Designing a minibinder against a YdhG-like domain-containing protein

Let's begin with a tryptophan. It sits in a loop of our target, a YdhG-like domain-containing protein from Alphaproteobacteria, at a site it shares with positively charged lysines and arginines.

Here is the target: MTEKHPTLDVIETYPDPVRNRLMQLRGLILETALKSEHVGEVQETLKWGQPSFLTVKPKSGTTIRIDKDTSDLGDVALYVNCQTSLVSDWRALYPHIEFGGNRSVHFKAEDPLPENEIYQMISMALTYHVKKR

And here is our starting binder, 94 residues long: MSKKERNEKFEEVMREFAEDAKEAAKKEPSKNSATLWPPDVGDVGPISVKGVSLEDFRLVIEASIERAVSKGLPRQDAIFVFDDLDEEYERQTQ

Folding the sequences together gives this model.
């Protein structure tokens, strides 16, 4: 795929190590979507200037957003709709990971990303509306 | 900024958002109708939005985010509130 995307332009504006970690999170989101049989088309777009990933056709989950973290919890973050149960569920699964309120999970850029946990969290978000057996 | 001060500013922003949505409906009426509960903004009751196309609704959102920032609210906070409302408006009307 050789397409240049506006989300990449935004991520590229950040200095490392934030830029590198945002690129890693983007890759994990896209890879998780490709591997899941319940997730169809994912739209990667900017919403209000923020890199966003929407499940479309079918609308299997809820929007994932990624950005620089301006709080004291981390350097980069993944955000979800705060009216979902996602962060509550994630917190129960991963007490060692730093979460914010009902909407965010935070990572320090100096630490390696916990990729297995992140894949699971992304999968839960992208399939949030799918009825599980 | 205190949580009380933050919520008071969001209350004003949400009032202006509702007024702007009413004005948008006058320009090019739509059949859309939704009831929205603004998240994470304190004790703001539901907002009825009637007659606004999704395209015009998103223009009102953009203006509302800028107003929130001009009042000193963090841009990220405003984006989270209004993007959640955008997702819900689309769900109720599309």
């Amino acid at each position: 795929m050789t397409e240049k995307h506006p989300t990449l332009d935004v991520i590229e504006t950040y200095p490392d190590p934030v830029r590198n970690r945002l690129m890693q999170l983007r890759g994990l989101i896209l890879e998780t979507a490709l591997k899941s049989e319940h997730v169809g088309e994912v739209q990667e777009t900017l919403k209000w200037g923020q890199p966003s990933f929407l499940t479309v056709k079918p609308k299997s989950g809820t929007t994932i957003r990624i950005d620089k973290d301006t709080s004291d919890l981390g350097d980069v973050a993944l955000y979800v709709n705060c009216q979902t149960s996602l962060v509550s569920d994630w917190r129960a699964l991963y007490p060692h990971i730093e979460f914010g309120g009902n909407r965010s999970v935070h990572f320090k850029a100096e630490d390696p990303l916990p990729e297995n946990e992140i894949y699971q969290m992304i999968s839960m978000a992208l399939t949030y509306h799918v009825k599980k057996r | 900024m205190s949580k009380k001060e933050r919520n008071e500013k969001f209350e004003e922003v949400m009032r202006e958002f509702a007024e702007d949505a009413k004005e948008a409906a006058k320009k090019e009426p739509s059949k859309n109708s939704a009831t929205l509960w603004p998240p994470d903004v304190g004790d703001v009751g539901p907002i009825s939005v009637k007659g606004v196309s999704l395209e015009d609704f998103r223009l009102v959102i953009e203006a509302s985010i800028e107003r929130a920032v001009s009042k000193g609210l963090p841009r990220q906070d405003a984006i989270f509130v209004f993007d959640d409302l955008d997702e819900e408006y689309e769900r109720q009307t599309q």

Every structure and outcome I describe is a computed prediction, and real binding may differ.

At the outset, the binder's second and third helices gather around the target's Trp48, while acidic side chains on the third meet the target's Lys47, Lys59, Arg65 and Arg103. Each trial makes substitutions in the best binder so far, the working design, and is compared with it. Substitutions carry forward only when I say so.

We start with Gln76→Leu, in the third helix, where the glutamine grazes the target's Gln50, Asp67, Lys68, Thr70 and Tyr79. Here's my read on the prediction: probably a loss in affinity. Leucine only brushes Gln50, and the binder's Asp83 stops resting against the target's Lys47. These largely polar surroundings may suit an amide better.

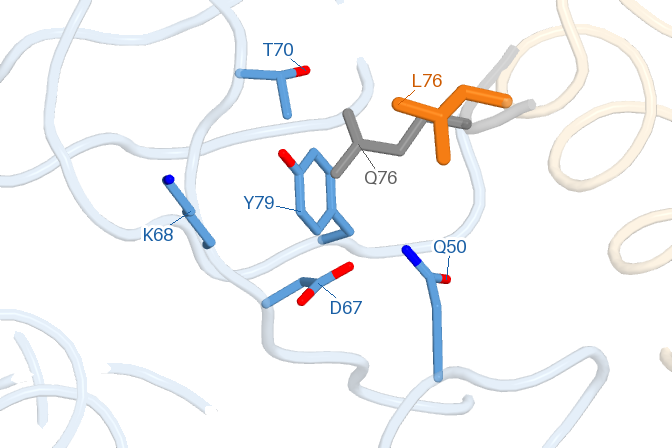
Gln76→Leu, with the old side chain gray, the new one orange, and target residues Gln50, Asp67, Lys68, Thr70 and Tyr79 blue. Each close-up shows one of several predicted models, with close polar atoms joined by dashes; some don't hold up in repeat predictions, and the text doesn't count them.

Next is Arg58→Met/Ile61→Arg, in the second helix. Both original residues lie against the target's Trp48, with Arg58 near the like-charged target Lys47. When this pair is modeled, the complex is greatly destabilized. No reliable arrangement emerges; perhaps charged arginine is a poor replacement for isoleucine's compact, nonpolar surface, but either substitution could be responsible.

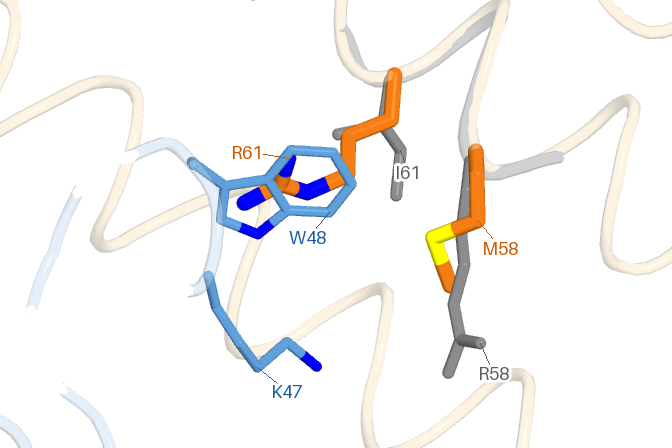
Arg58→Met/Ile61→Arg, overlaid on the earlier design's pose, with target Lys47 and Trp48.

Asp86→Trp replaces a third-helix residue that forms a salt bridge with the target's Lys47 and leans on its Trp48. Evaluated computationally, it hurts binding badly. The binder cannot be placed with confidence, plausibly because a charge pair has given way to a bulky ring.

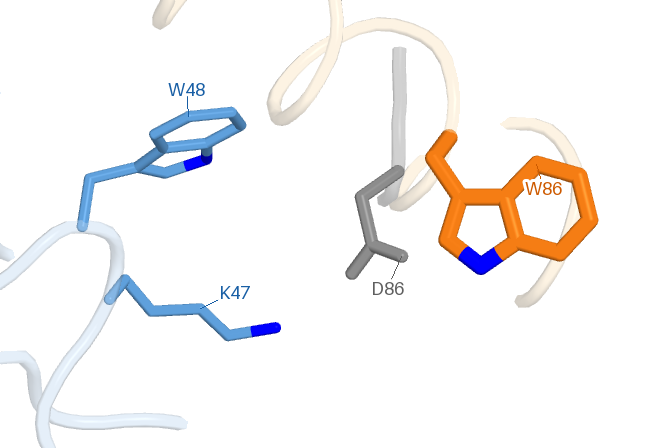
Asp86→Trp beside the target's Lys47 and Trp48.

Now take Asp20→Glu/Trp37→Arg. Asp20, in the first helix, has no lasting target contact, while Trp37, in a loop, makes a backbone hydrogen bond to the target's Gln83. With this pair, predicted binding holds about steady. Arg37 just skims Gln83, and the binder's Asp84 loses its salt bridge to the target's Arg65, suggesting that neither original bond is essential.

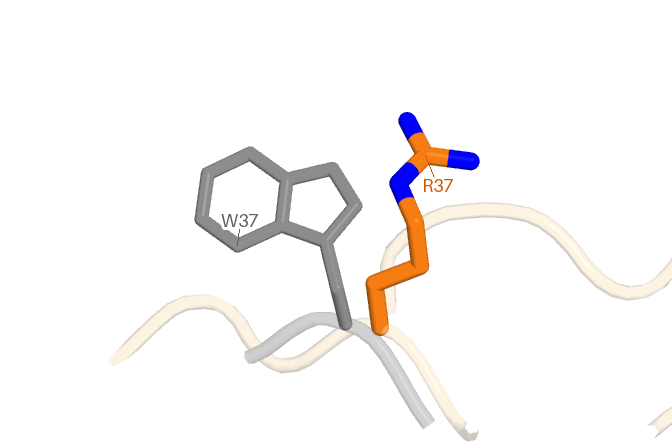
Trp37→Arg, with no target residue near enough to draw.

Phe80→Asn/Asp83→Ser alters the third helix. Phe80 rests on the target's Tyr79 and Arg103; Asp83 pairs with its Lys47 and Arg65 and hydrogen-bonds to its Trp48. For this variant, expected binding is far lower, and no dependable pose remains. Losing the aspartate's charge could explain that, though this trial cannot separate the substitutions.

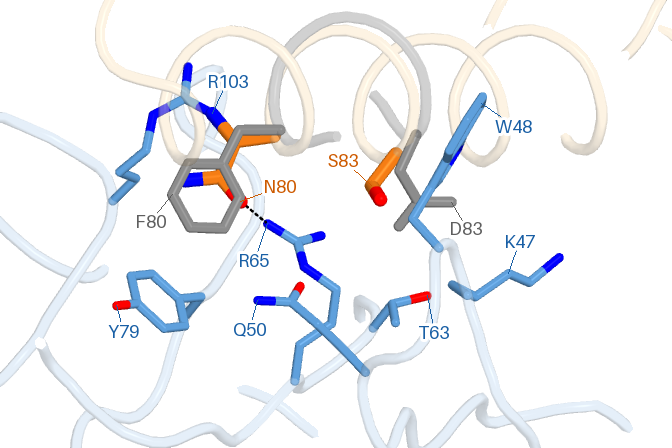
Phe80→Asn/Asp83→Ser among target residues including Lys47, Trp48, Arg65, Tyr79 and Arg103.

Phe80→Glu puts an acid in place of that same ring against the target's Tyr79 and Arg103. In this model, it appears to leave the binder better at binding the target. Glutamate still lies along Arg103 and now forms a salt bridge with it, the likely source of the gain. The binder's loop loses contacts, while its Glu62, Gln76 and Ile79 settle against the target's Trp48, Tyr79 and Gln50, respectively. Glu80 joins the working design.

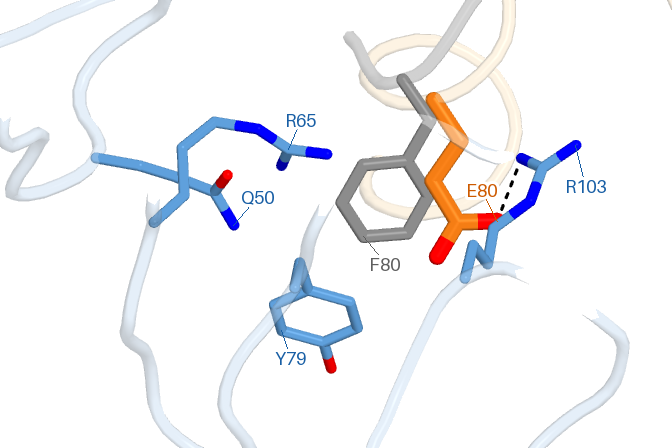
Phe80→Glu with the target's Gln50, Arg65, Tyr79 and Arg103.

In Glu62→Ala/Asp86→Pro, both acids touch the target's Trp48, from the second and third helices, and Asp86 also pairs with its Lys47. My read on this prediction: probably a large loss in affinity. There is no trustworthy structure to inspect. Proline removes a charge and may distort the helix, although the alanine could contribute too.

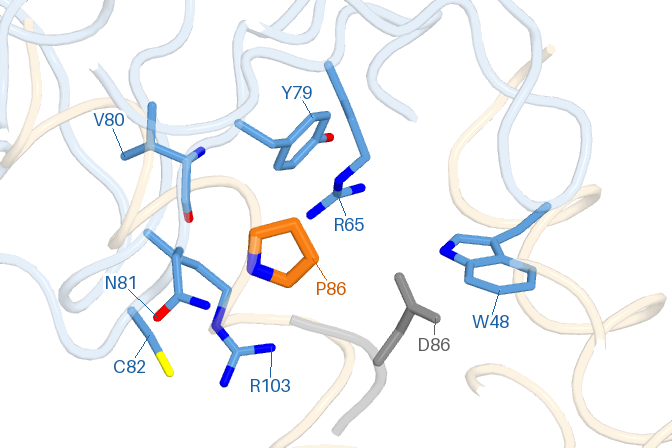
Asp86→Pro, overlaid on the earlier design's pose, with target residues including Trp48, Arg65, Asn81 and Arg103.

Arg67→Tyr/Asp83→Ser changes a second-helix arginine without steady target contact, plus the aspartate linking the target's Lys47, Trp48 and Arg65. When these are modeled, the complex is strongly destabilized. Its geometry becomes uncertain, and I suspect the serine, since only that substitution removes direct contacts.

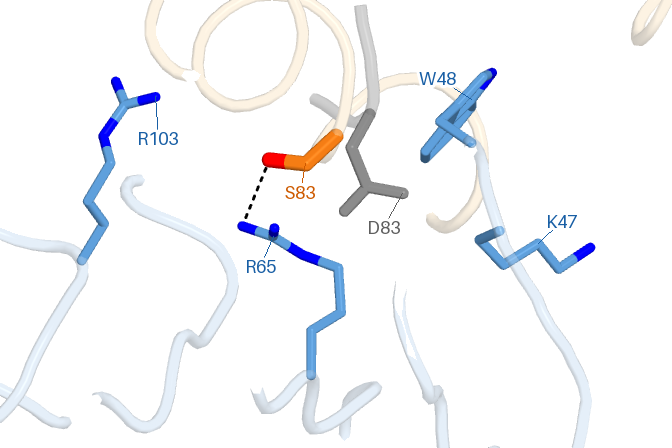
Asp83→Ser with the target's Lys47, Trp48, Arg65 and Arg103.

Arg58→Glu reverses the charge of a second-helix residue lying against the target's Trp48. Evaluated in the model, it neither helps nor hurts binding appreciably. Glu58 keeps that contact and gains a salt bridge to the target's Lys47, but the binder's Asp83 loses its own bridge to that lysine. We may simply be trading partners.

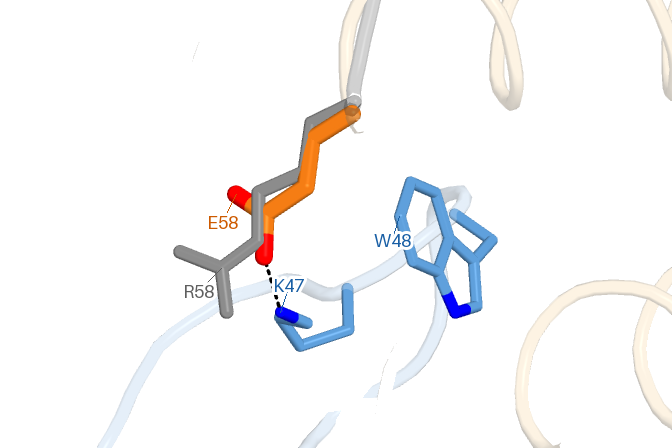
Arg58→Glu beside the target's Lys47 and Trp48.

Now consider Asp83→Ser alone, at the residue joining the target's Lys47, Trp48 and Arg65. With this substitution, predicted binding weakens sharply, and the binder finds no convincing position. So serine is enough to do the damage, presumably because it is neutral and too short to span those partners.

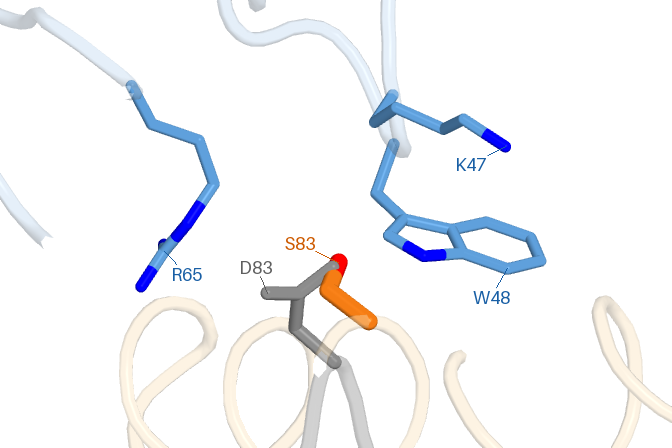
Asp83→Ser with the target's Lys47, Trp48 and Arg65.

Glu90→Gln neutralizes a residue late in the third helix that only grazes the target's Lys59. For this substitution, computed binding is much lower. Glutamine makes no lasting target contact. Weaker attraction to a positive site may contribute, but the contacts don't explain so large a drop.

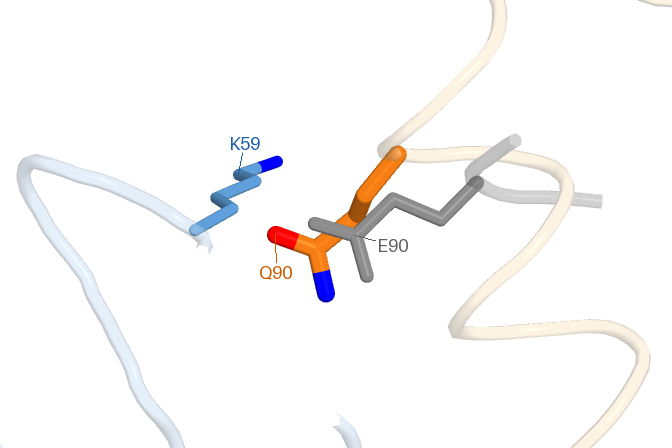
Glu90→Gln with the target's Lys59.

Next comes Trp37→Tyr/Glu80→Asp. The loop tryptophan currently has no steady target contact, and Glu80 pairs with the target's Arg103. In this model, the pair appears to leave the binder better at binding. Tyr37 brushes the target's Gln83, while Asp80 bridges both its Arg65 and Arg103. The binder's Pro39 and Asp84 also gain contact with the target's Cys82. The shorter acid may fit better between the arginines, though its effect isn't isolated. Both substitutions enter the working design.

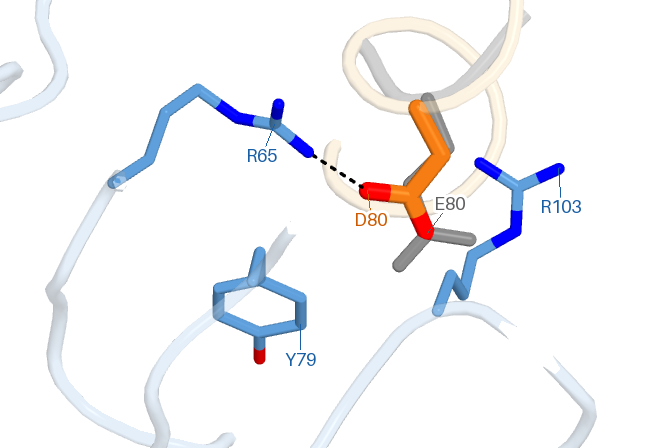
Glu80→Asp with the target's Arg65, Tyr79 and Arg103.

Tyr37→Asp/Asp83→Ser changes the tyrosine skimming the target's Gln83 and the aspartate engaging its Lys47, Trp48 and Arg65. Here's my read on the modeling: probably a steep loss in affinity. No credible pose appears, consistent with serine's effect alone. An acid added in the loop apparently cannot compensate.

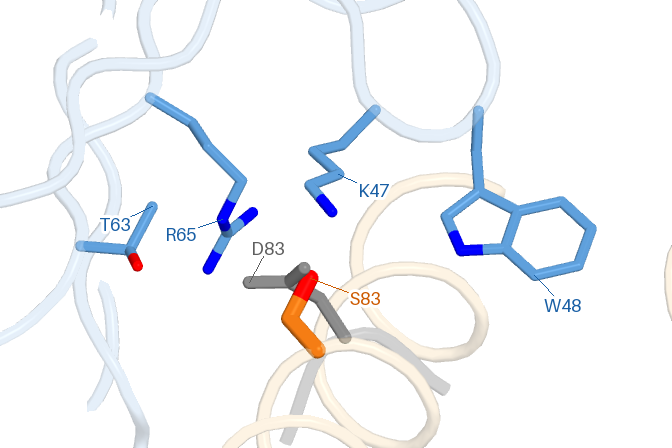
Asp83→Ser with the target's Lys47, Trp48, Thr63 and Arg65.

Ile79→Gln/Asp84→Lys falls in the third helix. Ile79 nestles against the target's Trp48, Gln50 and Arg65; Asp84 touches its Asn81 and hydrogen-bonds to its Cys82 backbone. When this pair is modeled, the complex is severely destabilized, leaving the contacts unresolved. Lost nonpolar packing, a positive charge near the target's arginines, or both could be at fault.

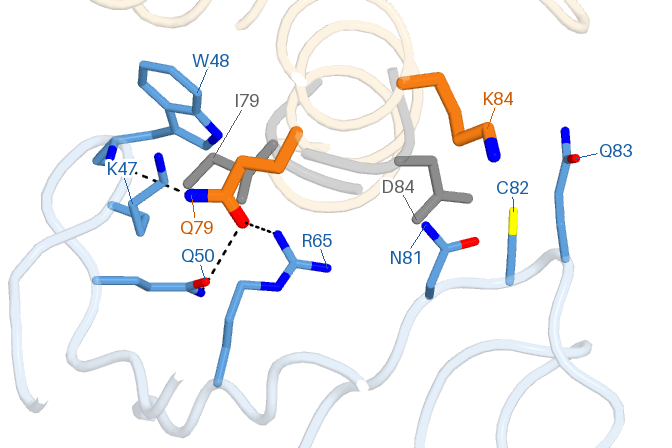
Ile79→Gln/Asp84→Lys among target residues including Trp48, Gln50, Arg65, Asn81 and Cys82.

Asp84→Glu/Asp86→Leu lengthens the acid beside the target's Asn81 and Cys82 and replaces the one at its Lys47 and Trp48. Evaluated computationally, this hurts binding greatly, with no reliable placement. Every replacement of Asp86 has removed its charge and fared badly, which points toward the Lys47 salt bridge without clearing Glu84.

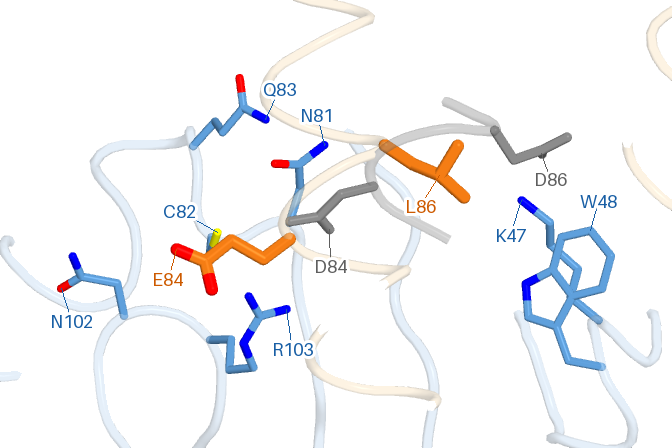
Asp84→Glu/Asp86→Leu, overlaid on the earlier design's pose, with target residues including Lys47, Trp48, Asn81 and Cys82.

In Glu11→Arg/Gln76→Leu, the first-helix glutamate has no lasting target contact, while Gln76 now hydrogen-bonds to the target's Gln50 and touches its Tyr79. With this pair, predicted binding improves. Arg11 makes no steady contact either, but Leu76 lies against the target's Tyr79 and Arg103. The binder's Asp80 loses its bridge to the target's Arg65 and gains contact with target Cys82. Remember that leucine alone was unfavorable earlier. The intervening substitutions, particularly at binder position 80, may have given it a better seat, or Arg11 may help indirectly. Both carry forward.

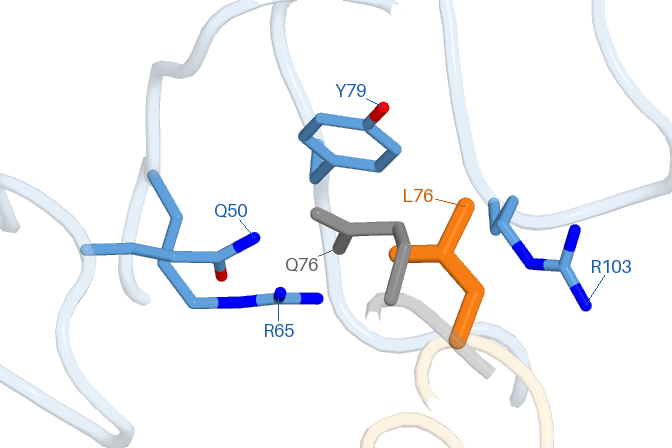
Gln76→Leu with the target's Gln50, Arg65, Tyr79 and Arg103.

Pro39→Ile/Asp80→Gly changes a loop proline touching the target's Gln83 and the acid that meets its Cys82 and pairs with its Arg103. For this variant, expected binding is far lower. Ile39 contacts Cys82 and Gln83, but Gly80 offers Arg103 only a backbone hydrogen bond, and the binder's Asp40 takes up a salt bridge there. Glycine may cost both side-chain contact and helix stability, though losing the proline could also matter.

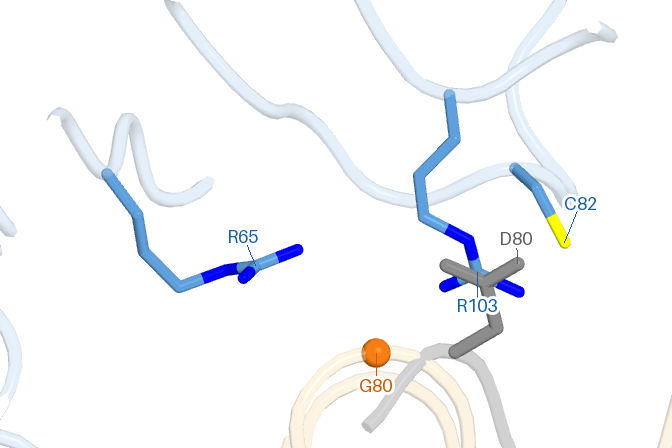
Asp80→Gly with the target's Arg65, Cys82 and Arg103.

The best design overall therefore carries Glu11→Arg/Trp37→Tyr/Gln76→Leu/Phe80→Asp. It is predicted to bind far better than the start, with a confidently modeled interface.

Here is its sequence: MSKKERNEKFREVMREFAEDAKEAAKKEPSKNSATLYPPDVGDVGPISVKGVSLEDFRLVIEASIERAVSKGLPRLDAIDVFDDLDEEYERQTQ

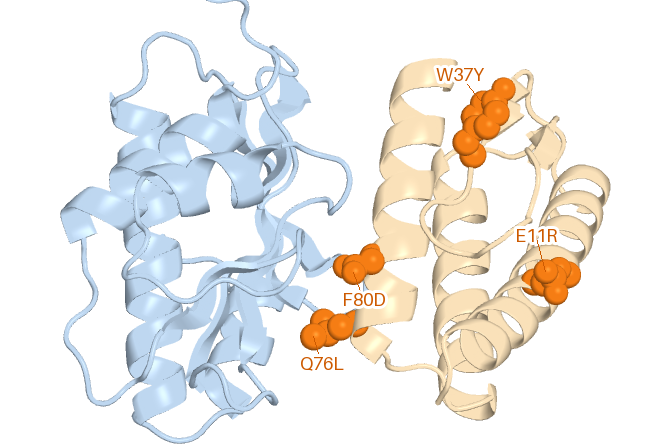
The whole final complex, with the target pale blue, the binder pale orange, and side chains that differ from the start as orange spheres.

So what does this target want? The predictions favor an acidic third helix on the binder. They favor aspartate at 83, against the target's Trp48 and Arg65, and at 86, against its Lys47, with glutamate at 90 near its Lys59. Binder position 80 does better with an acid than with phenylalanine, joining Asp77 in facing the target's Arg103. The binder's Asp84 and Glu87 supply hydrogen bonds around the target's Asn81.

Around the target's Trp48, the favored design keeps nonpolar Ile61, Ile65 and Ile79, while binder position 58 accepts a long side chain of either charge. Leucine at 76 is favored only in combination with other substitutions. Above all, the predictions argue against stripping acids from the third helix's binding face, even one that seems hardly to reach the target.